# Antibody substitutions against a bacterial HTH gntR-type domain-containing protein

The target is a bacterial HTH gntR-type domain-containing protein: MLLLDHKSRLPIYTQLYQEILRLSALGAMVPGEQLPSVRALAQELGVNPNTVQKAYQLLEHDGYICSVPGKGSFLCDMGDEAAKKKREAEQALEHAIRSALENAVSPDEIRALVERILTGGEAT

The starting antibody Fv, numbered sequentially along each chain: VH: QVQLVQSGAEVKKPGASVKVSCKASGYTFPDHDIHWVRQAPGQGLEWMGYIFAFKNPIKYNEKFKGKATMTSDTSASTAYMELSSLRSDDTAVYYCARADSNKDGVFLYWGQGTTVTVSS VL: DIVMTQSPSTLSASVGDRVTITCKASQSVEKAVAWYQQKPGKAPKLLISDASSLQSGVPSRFSGSGSGTEFTLTISSLQPDDFATYFCQQNFTQHATFGQGTKLEIK

Co-folded model of the target and the binder:
Amino acid sequence: MLLLDHKSRLPIYTQLYQEILRLSALGAMVPGEQLPSVRALAQELGVNPNTVQKAYQLLEHDGYICSVPGKGSFLCDMGDEAAKKKREAEQALEHAIRSALENAVSPDEIRALVERILTGGEAT
Amino acid sequence: QVQLVQSGAEVKKPGASVKVSCKASGYTFPDHDIHWVRQAPGQGLEWMGYIFAFKNPIKYNEKFKGKATMTSDTSASTAYMELSSLRSDDTAVYYCARADSNKDGVFLYWGQGTTVTVSS
Amino acid sequence: DIVMTQSPSTLSASVGDRVTITCKASQSVEKAVAWYQQKPGKAPKLLISDASSLQSGVPSRFSGSGSGTEFTLTISSLQPDDFATYFCQQNFTQHATFGQGTKLEIK
């Protein structure tokens, strides 16, 4: 389920971009899965097709979806650049966790923060 | 409080180049793209393209590919459009614009316009 | 590209008149139409989005309607400040296109 906040200062296409990545990270969308057509998703969300198209173009530019002419858009396996960015993000996450432990953030507090972020809550 | 402030009027000879700037304030510059729209004297409005400052994807109106080059400088919160190999029919007012947050392609905020005059 | 065709090109009217400007799209754009007002030497000003949604701060005498391929902008009681050029624009695709404009003049 895609969650849009029309009161956010972020553009709707940026929110769509982030929501698709979140669902992929949580396993709610898997590689090879076909995304809805631009028109179908726009109708479902009540947004302009232009908005969905821009979000899909950003996702494709970053290597997260692949468009196949006549067939549609798919959540693709990561290319070399996306895999590199994933490894860098993992290393940054490890560094942040180690830094938190060094600064008296408990393992339970770390787990609680991670759980809030992964379920769509804001980090506090 | 969103403001787009453009560089001043330019007079150029055919064959020259011009670079128009659009300085943004009142919002987080990388969060939104900047569109460029031109208006020839006595004519309507024509969309030229956009640049998304974060990651810099650019989309051109095909008519202006090779004529216009869009760039941005995130540290200066400024978008640029360069027009090359100027001809007299490039004479126009050039606007930068930003969309409403909820409605992409609906231009809520406009720069004051930059008049570019190309004459012999 | 989606062509937006406005009519009339020029409209003469008096203060207090009801005026209507029409915009026709070359294909369906659903409700993805905006209307702008432009005065000489100034940037366009957004009046209406999504065919009928009035922008904050725009007088209620302005209204929009339409869906698909045909759209109208109506000014219910023309005021002196309303003499300007008006543009429709589709935002259904990323390649925005504008109507050629309607100049509203004092009769």

All structures and binding effects here are computed predictions, best read as plausible estimates rather than measurements.

## Heavy D104Y

Problem: What happens when tyrosine replaces heavy Asp104 in CDR-H3?

Solution: The substitution is predicted to impair binding. The aspartate rests against target Tyr13, hydrogen-bonds to target Asn50 and forms a salt bridge with target Lys54. The variant has no reliable pose, so crowding by the ring is only a guess. The starting design remains the parent, the best design so far.

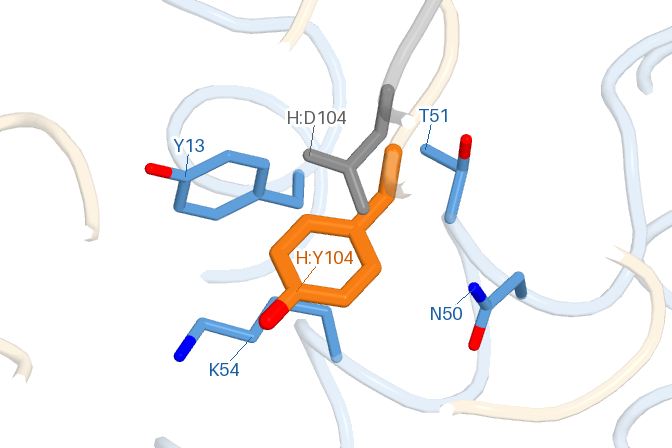
Heavy D104Y, with the old side chain in gray, the new one in orange, and target Tyr13, Asn50, Thr51 and Lys54 in blue. These views use one predicted model apiece and draw its polar contacts as dashes; the text counts only contacts that most of the models share.

## Heavy S101A

Problem: Does alanine in place of heavy Ser101 in CDR-H3 make a difference?

Solution: Predicted binding is about the same, and the parent stays. A hydrogen bond to the backbone of target Arg9 disappears with the hydroxyl, while the backbone-to-backbone bond with target Ile12 survives. The hydroxyl appears dispensable.

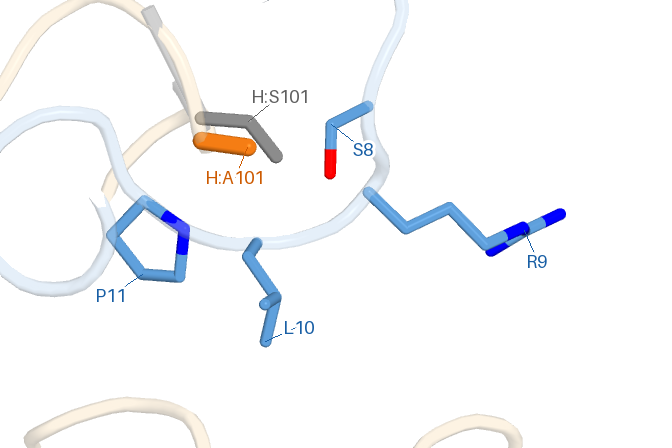
Heavy S101A beside target Ser8, Arg9, Leu10 and Pro11.

## Heavy P57Y

Problem: How does the complex respond when heavy Pro57 in CDR-H2 becomes tyrosine?

Solution: Tyrosine is predicted to stabilize the complex, and this variant becomes the parent. Proline only grazes target Leu58, whereas tyrosine lies against target Leu58 and His61, probably covering that helix more fully. Elsewhere, heavy Lys55 gains a hydrogen bond to target Tyr17, while heavy Asp104 and light Gln94 lose hydrogen bonds to target Asn50.

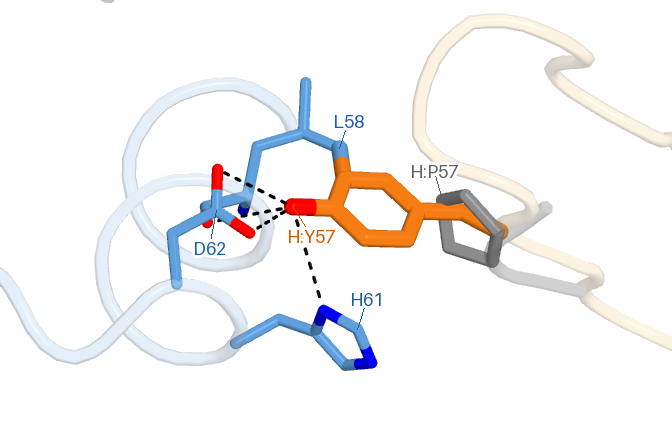
Heavy P57Y with target Leu58, His61 and Asp62.

## Light Q94W

Problem: What does tryptophan do in place of light Gln94 in CDR-L3?

Solution: It is predicted to impair binding severely and is dropped. Glutamine sits against target Lys54 and hydrogen-bonds to target Gln57. A bulky indole may fit this polar patch poorly, though the variant cannot be placed with confidence.

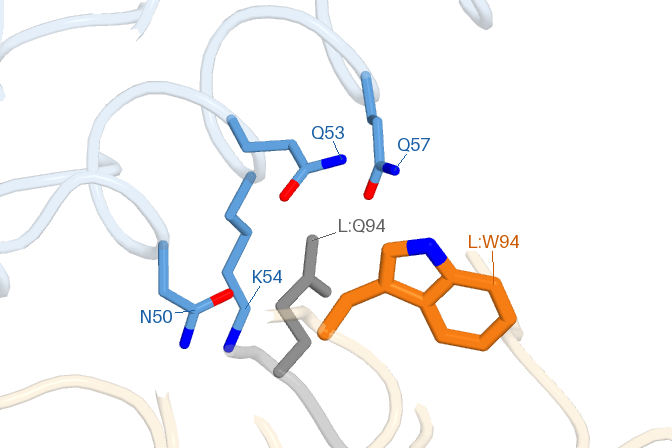
Light Q94W near target Asn50, Gln53, Lys54 and Gln57.

## Light F92L

Problem: How does leucine compare with light Phe92 in CDR-L3?

Solution: Predicted stability is essentially unchanged, so phenylalanine stays. Either side chain meets target Pro49, suggesting that this contact needs no aromatic ring. Heavy Asp104 and the light Gln94 backbone regain hydrogen bonds to target Asn50, without evident benefit.

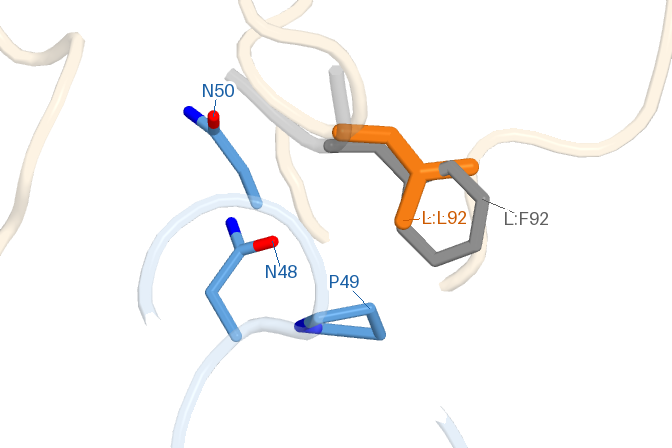
Light F92L beside target Asn48, Pro49 and Asn50.

## Light Q94S

Problem: What follows from shortening light Gln94 to serine?

Solution: Serine is predicted to destabilize the complex, so the parent stands. The contact with target Lys54 and the hydrogen bond to target Gln57 vanish. Target Asn50 gains hydrogen bonds with the serine's backbone and heavy Asp104, but loses its bond with the light Asn91 backbone. Serine presumably lacks glutamine's reach.

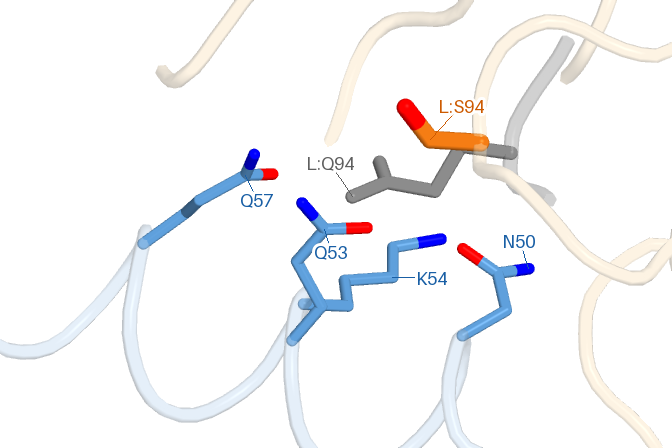
Light Q94S with target Asn50, Gln53, Lys54 and Gln57.

## Heavy D31E

Problem: Does lengthening heavy Asp31 in CDR-H1 to glutamate matter?

Solution: Binding is predicted to hold steady, and aspartate is retained. Both residues lean on target Leu10 and carry the same charge, which may explain the tie.

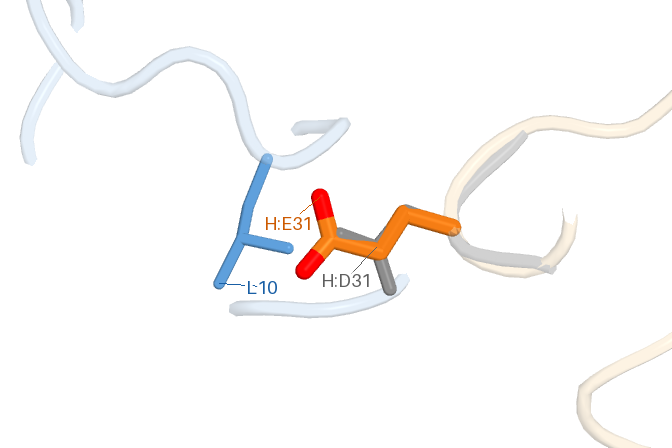
Heavy D31E next to target Leu10.

## Light A32Y

Problem: What is the effect of exchanging light Ala32 in CDR-L1 for tyrosine?

Solution: This substitution is predicted to improve binding greatly and is carried forward. Alanine scarcely reaches target Asn48, but tyrosine settles against target Asn48 and Pro49. Aromatic rings pair well with proline, and this one plausibly fills unused space. Hydrogen bonds also appear between the heavy Asp33 backbone and target Tyr13, and between light Gln94 and target Gln53.

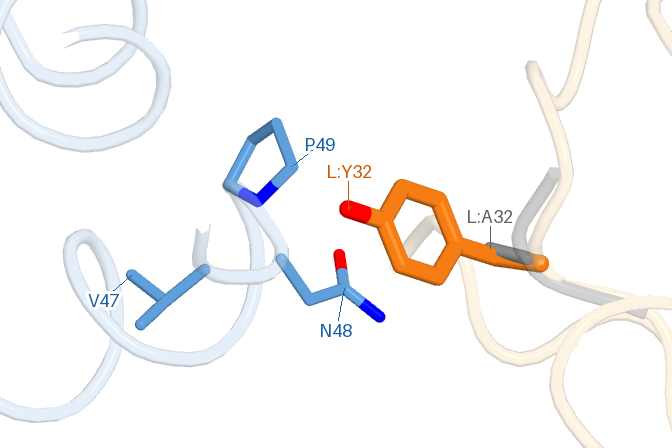
Light A32Y beside target Val47, Asn48 and Pro49.

## Light N91L

Problem: How does the design fare with leucine replacing light Asn91 in CDR-L3?

Solution: Leucine is predicted to impair binding and is set aside. The backbone hydrogen bonds to target Asn48 and Asn50 persist, so the residue's own contacts do not explain the result. Nearby, light Gln94 trades its hydrogen bond to target Gln53 for packing and a backbone bond with target Asn50, hinting at a shifted loop.

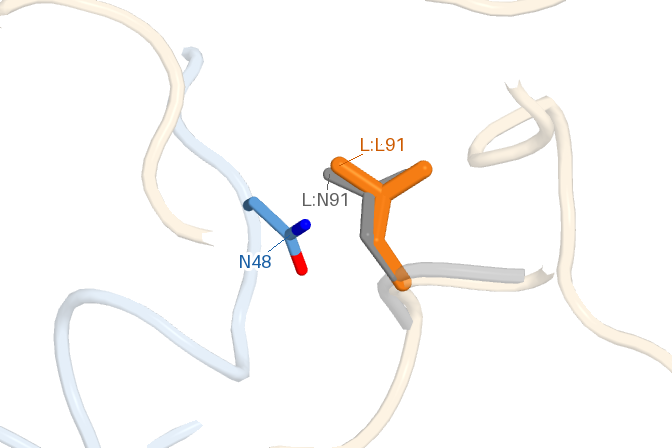
Light N91L near target Asn48, with the old binder laid onto the new pose.

## Heavy D104L

Problem: What happens when heavy Asp104 becomes leucine?

Solution: Little change in binding is predicted, and the parent stays. Leucine keeps the backbone hydrogen bond to target Asn50 and nestles against target Asn50 and Lys54. It gives up the salt bridge and the contact with target Tyr13, which also loses its bond to the heavy Asp33 backbone. Packing may compensate, suggesting that tyrosine's earlier trouble lies in size or shape more than lost charge.

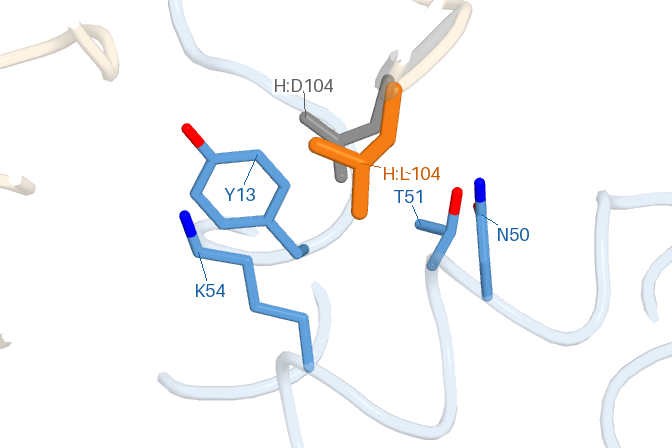
Heavy D104L among target Tyr13, Asn50, Thr51 and Lys54.

## Heavy F54K

Problem: Does lysine in place of heavy Phe54 in CDR-H2 make a difference?

Solution: Lysine is predicted to stabilize the complex, making this variant the parent. Neither residue touches the target consistently, so contacts offer no explanation. Lysine may simply suit a water-facing position better.

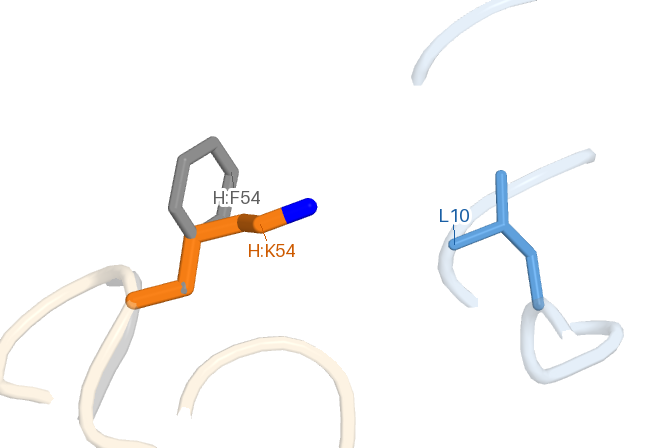
Heavy F54K and target Leu10, with the old binder laid onto the new pose.

## Heavy D31L

Problem: How does leucine compare with heavy Asp31?

Solution: The swap is predicted to destabilize the complex and is not kept. Aspartate sits against target Leu10, whereas leucine only brushes target Leu10, Pro11, Tyr13 and Thr14. Heavy Lys55 leaves target Leu58, and heavy Ser101 loses its backbone bond with target Ile12. Heavy Asp104 exchanges its salt bridge with target Lys54 for packing and a hydrogen bond with target Thr51. Since glutamate is tolerated, an acidic residue here may help seat the heavy chain.

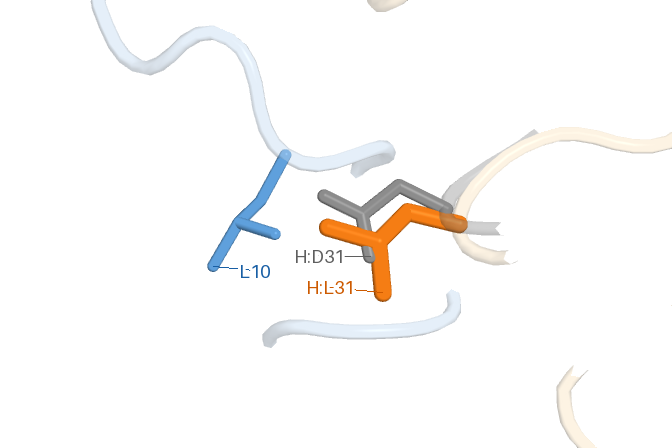
Heavy D31L next to target Leu10.

## Heavy D33S

Problem: What does serine do in place of heavy Asp33 in CDR-H1?

Solution: It is predicted to impair binding sharply, so aspartate remains. In the parent, this residue hydrogen-bonds to target Tyr13 through both backbone and side chain, and forms a salt bridge with target Lys54. The variant yields no trustworthy pose, but losing that charge pair is a likely cause.

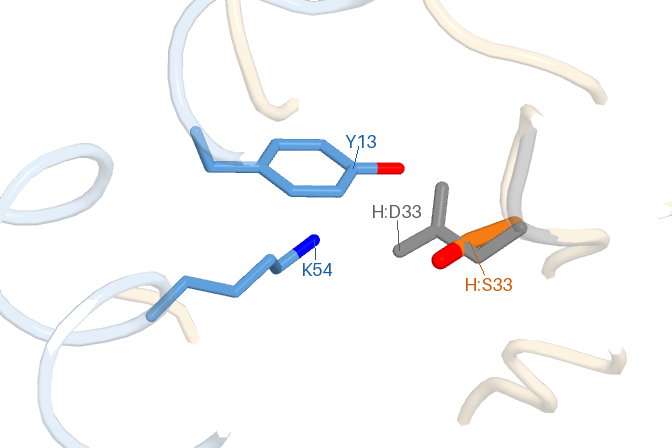
Heavy D33S with target Tyr13 and Lys54, the variant laid onto the parent's pose.

## Light F92Y

Problem: What comes of turning light Phe92 into tyrosine?

Solution: The complex is predicted to be about as stable as before, and the parent stands. The ring still meets target Pro49 and adds a hydrogen bond to target Arg39, which perhaps only replaces bonds to water.

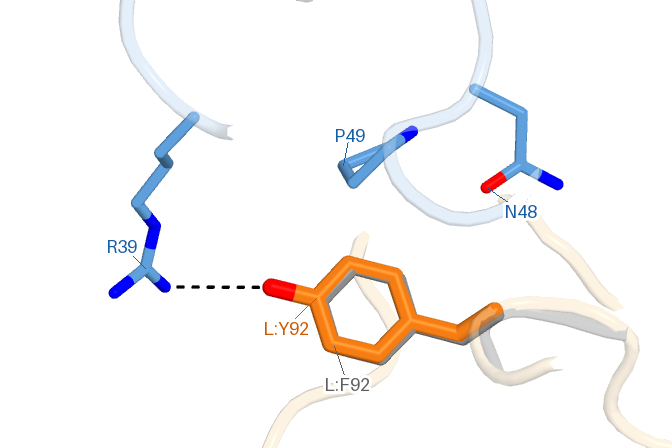
Light F92Y with target Arg39, Asn48 and Pro49.

## Light V29I

Problem: How does the complex respond when light Val29 in CDR-L1 becomes isoleucine?

Solution: The predicted effect is neutral, so valine stays. Neither residue makes lasting contact with the target, and both are similar hydrophobic side chains.

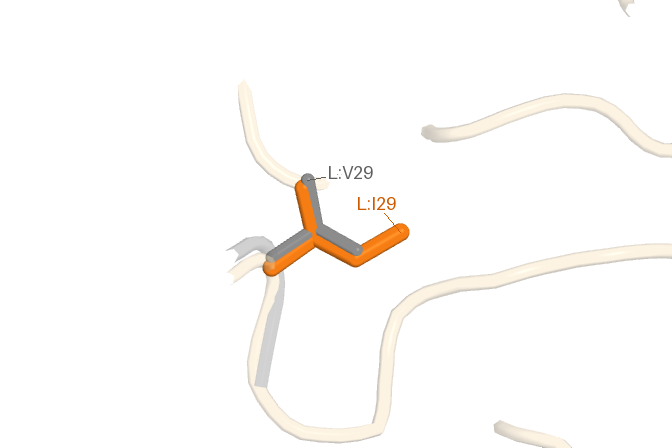
Light V29I, with no target residue close enough to be drawn.

## The final design

The best design combines heavy P57Y, light A32Y and heavy F54K. Together they are predicted to improve binding greatly over the start, and the interface is modelled with confidence.

Final sequence: VH: QVQLVQSGAEVKKPGASVKVSCKASGYTFPDHDIHWVRQAPGQGLEWMGYIFAKKNYIKYNEKFKGKATMTSDTSASTAYMELSSLRSDDTAVYYCARADSNKDGVFLYWGQGTTVTVSS VL: DIVMTQSPSTLSASVGDRVTITCKASQSVEKYVAWYQQKPGKAPKLLISDASSLQSGVPSRFSGSGSGTEFTLTISSLQPDDFATYFCQQNFTQHATFGQGTKLEIK

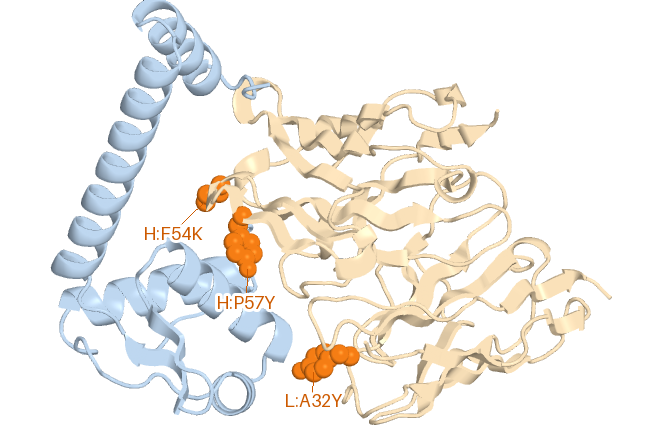
The whole final complex, with the target in pale blue, the binder in pale orange and the side chains that differ from the start as orange spheres.

## What this target wants from a binder

The predictions favor tyrosines at light 32, against target Asn48 and Pro49, and at heavy 57, against target Leu58 and His61. Around target Lys54, they favor aspartate at heavy 33 for the salt bridge and glutamine at light 94, which also reaches target Gln53 and Gln57. They prefer an acid at heavy 31, asparagine at light 91 and lysine at heavy 54, for less certain reasons.

Heavy His32, Tyr50, Phe52, Lys55 and Asn102 also line the modelled interface, though no variant tests them. There is latitude at light 92 (phenylalanine, leucine or tyrosine), heavy 101 (serine or alanine) and heavy 104 (aspartate or leucine).

The predictions argue most strongly against serine at heavy 33 and tryptophan at light 94. They also disfavor serine at light 94, tyrosine at heavy 104, and leucine at heavy 31 or light 91.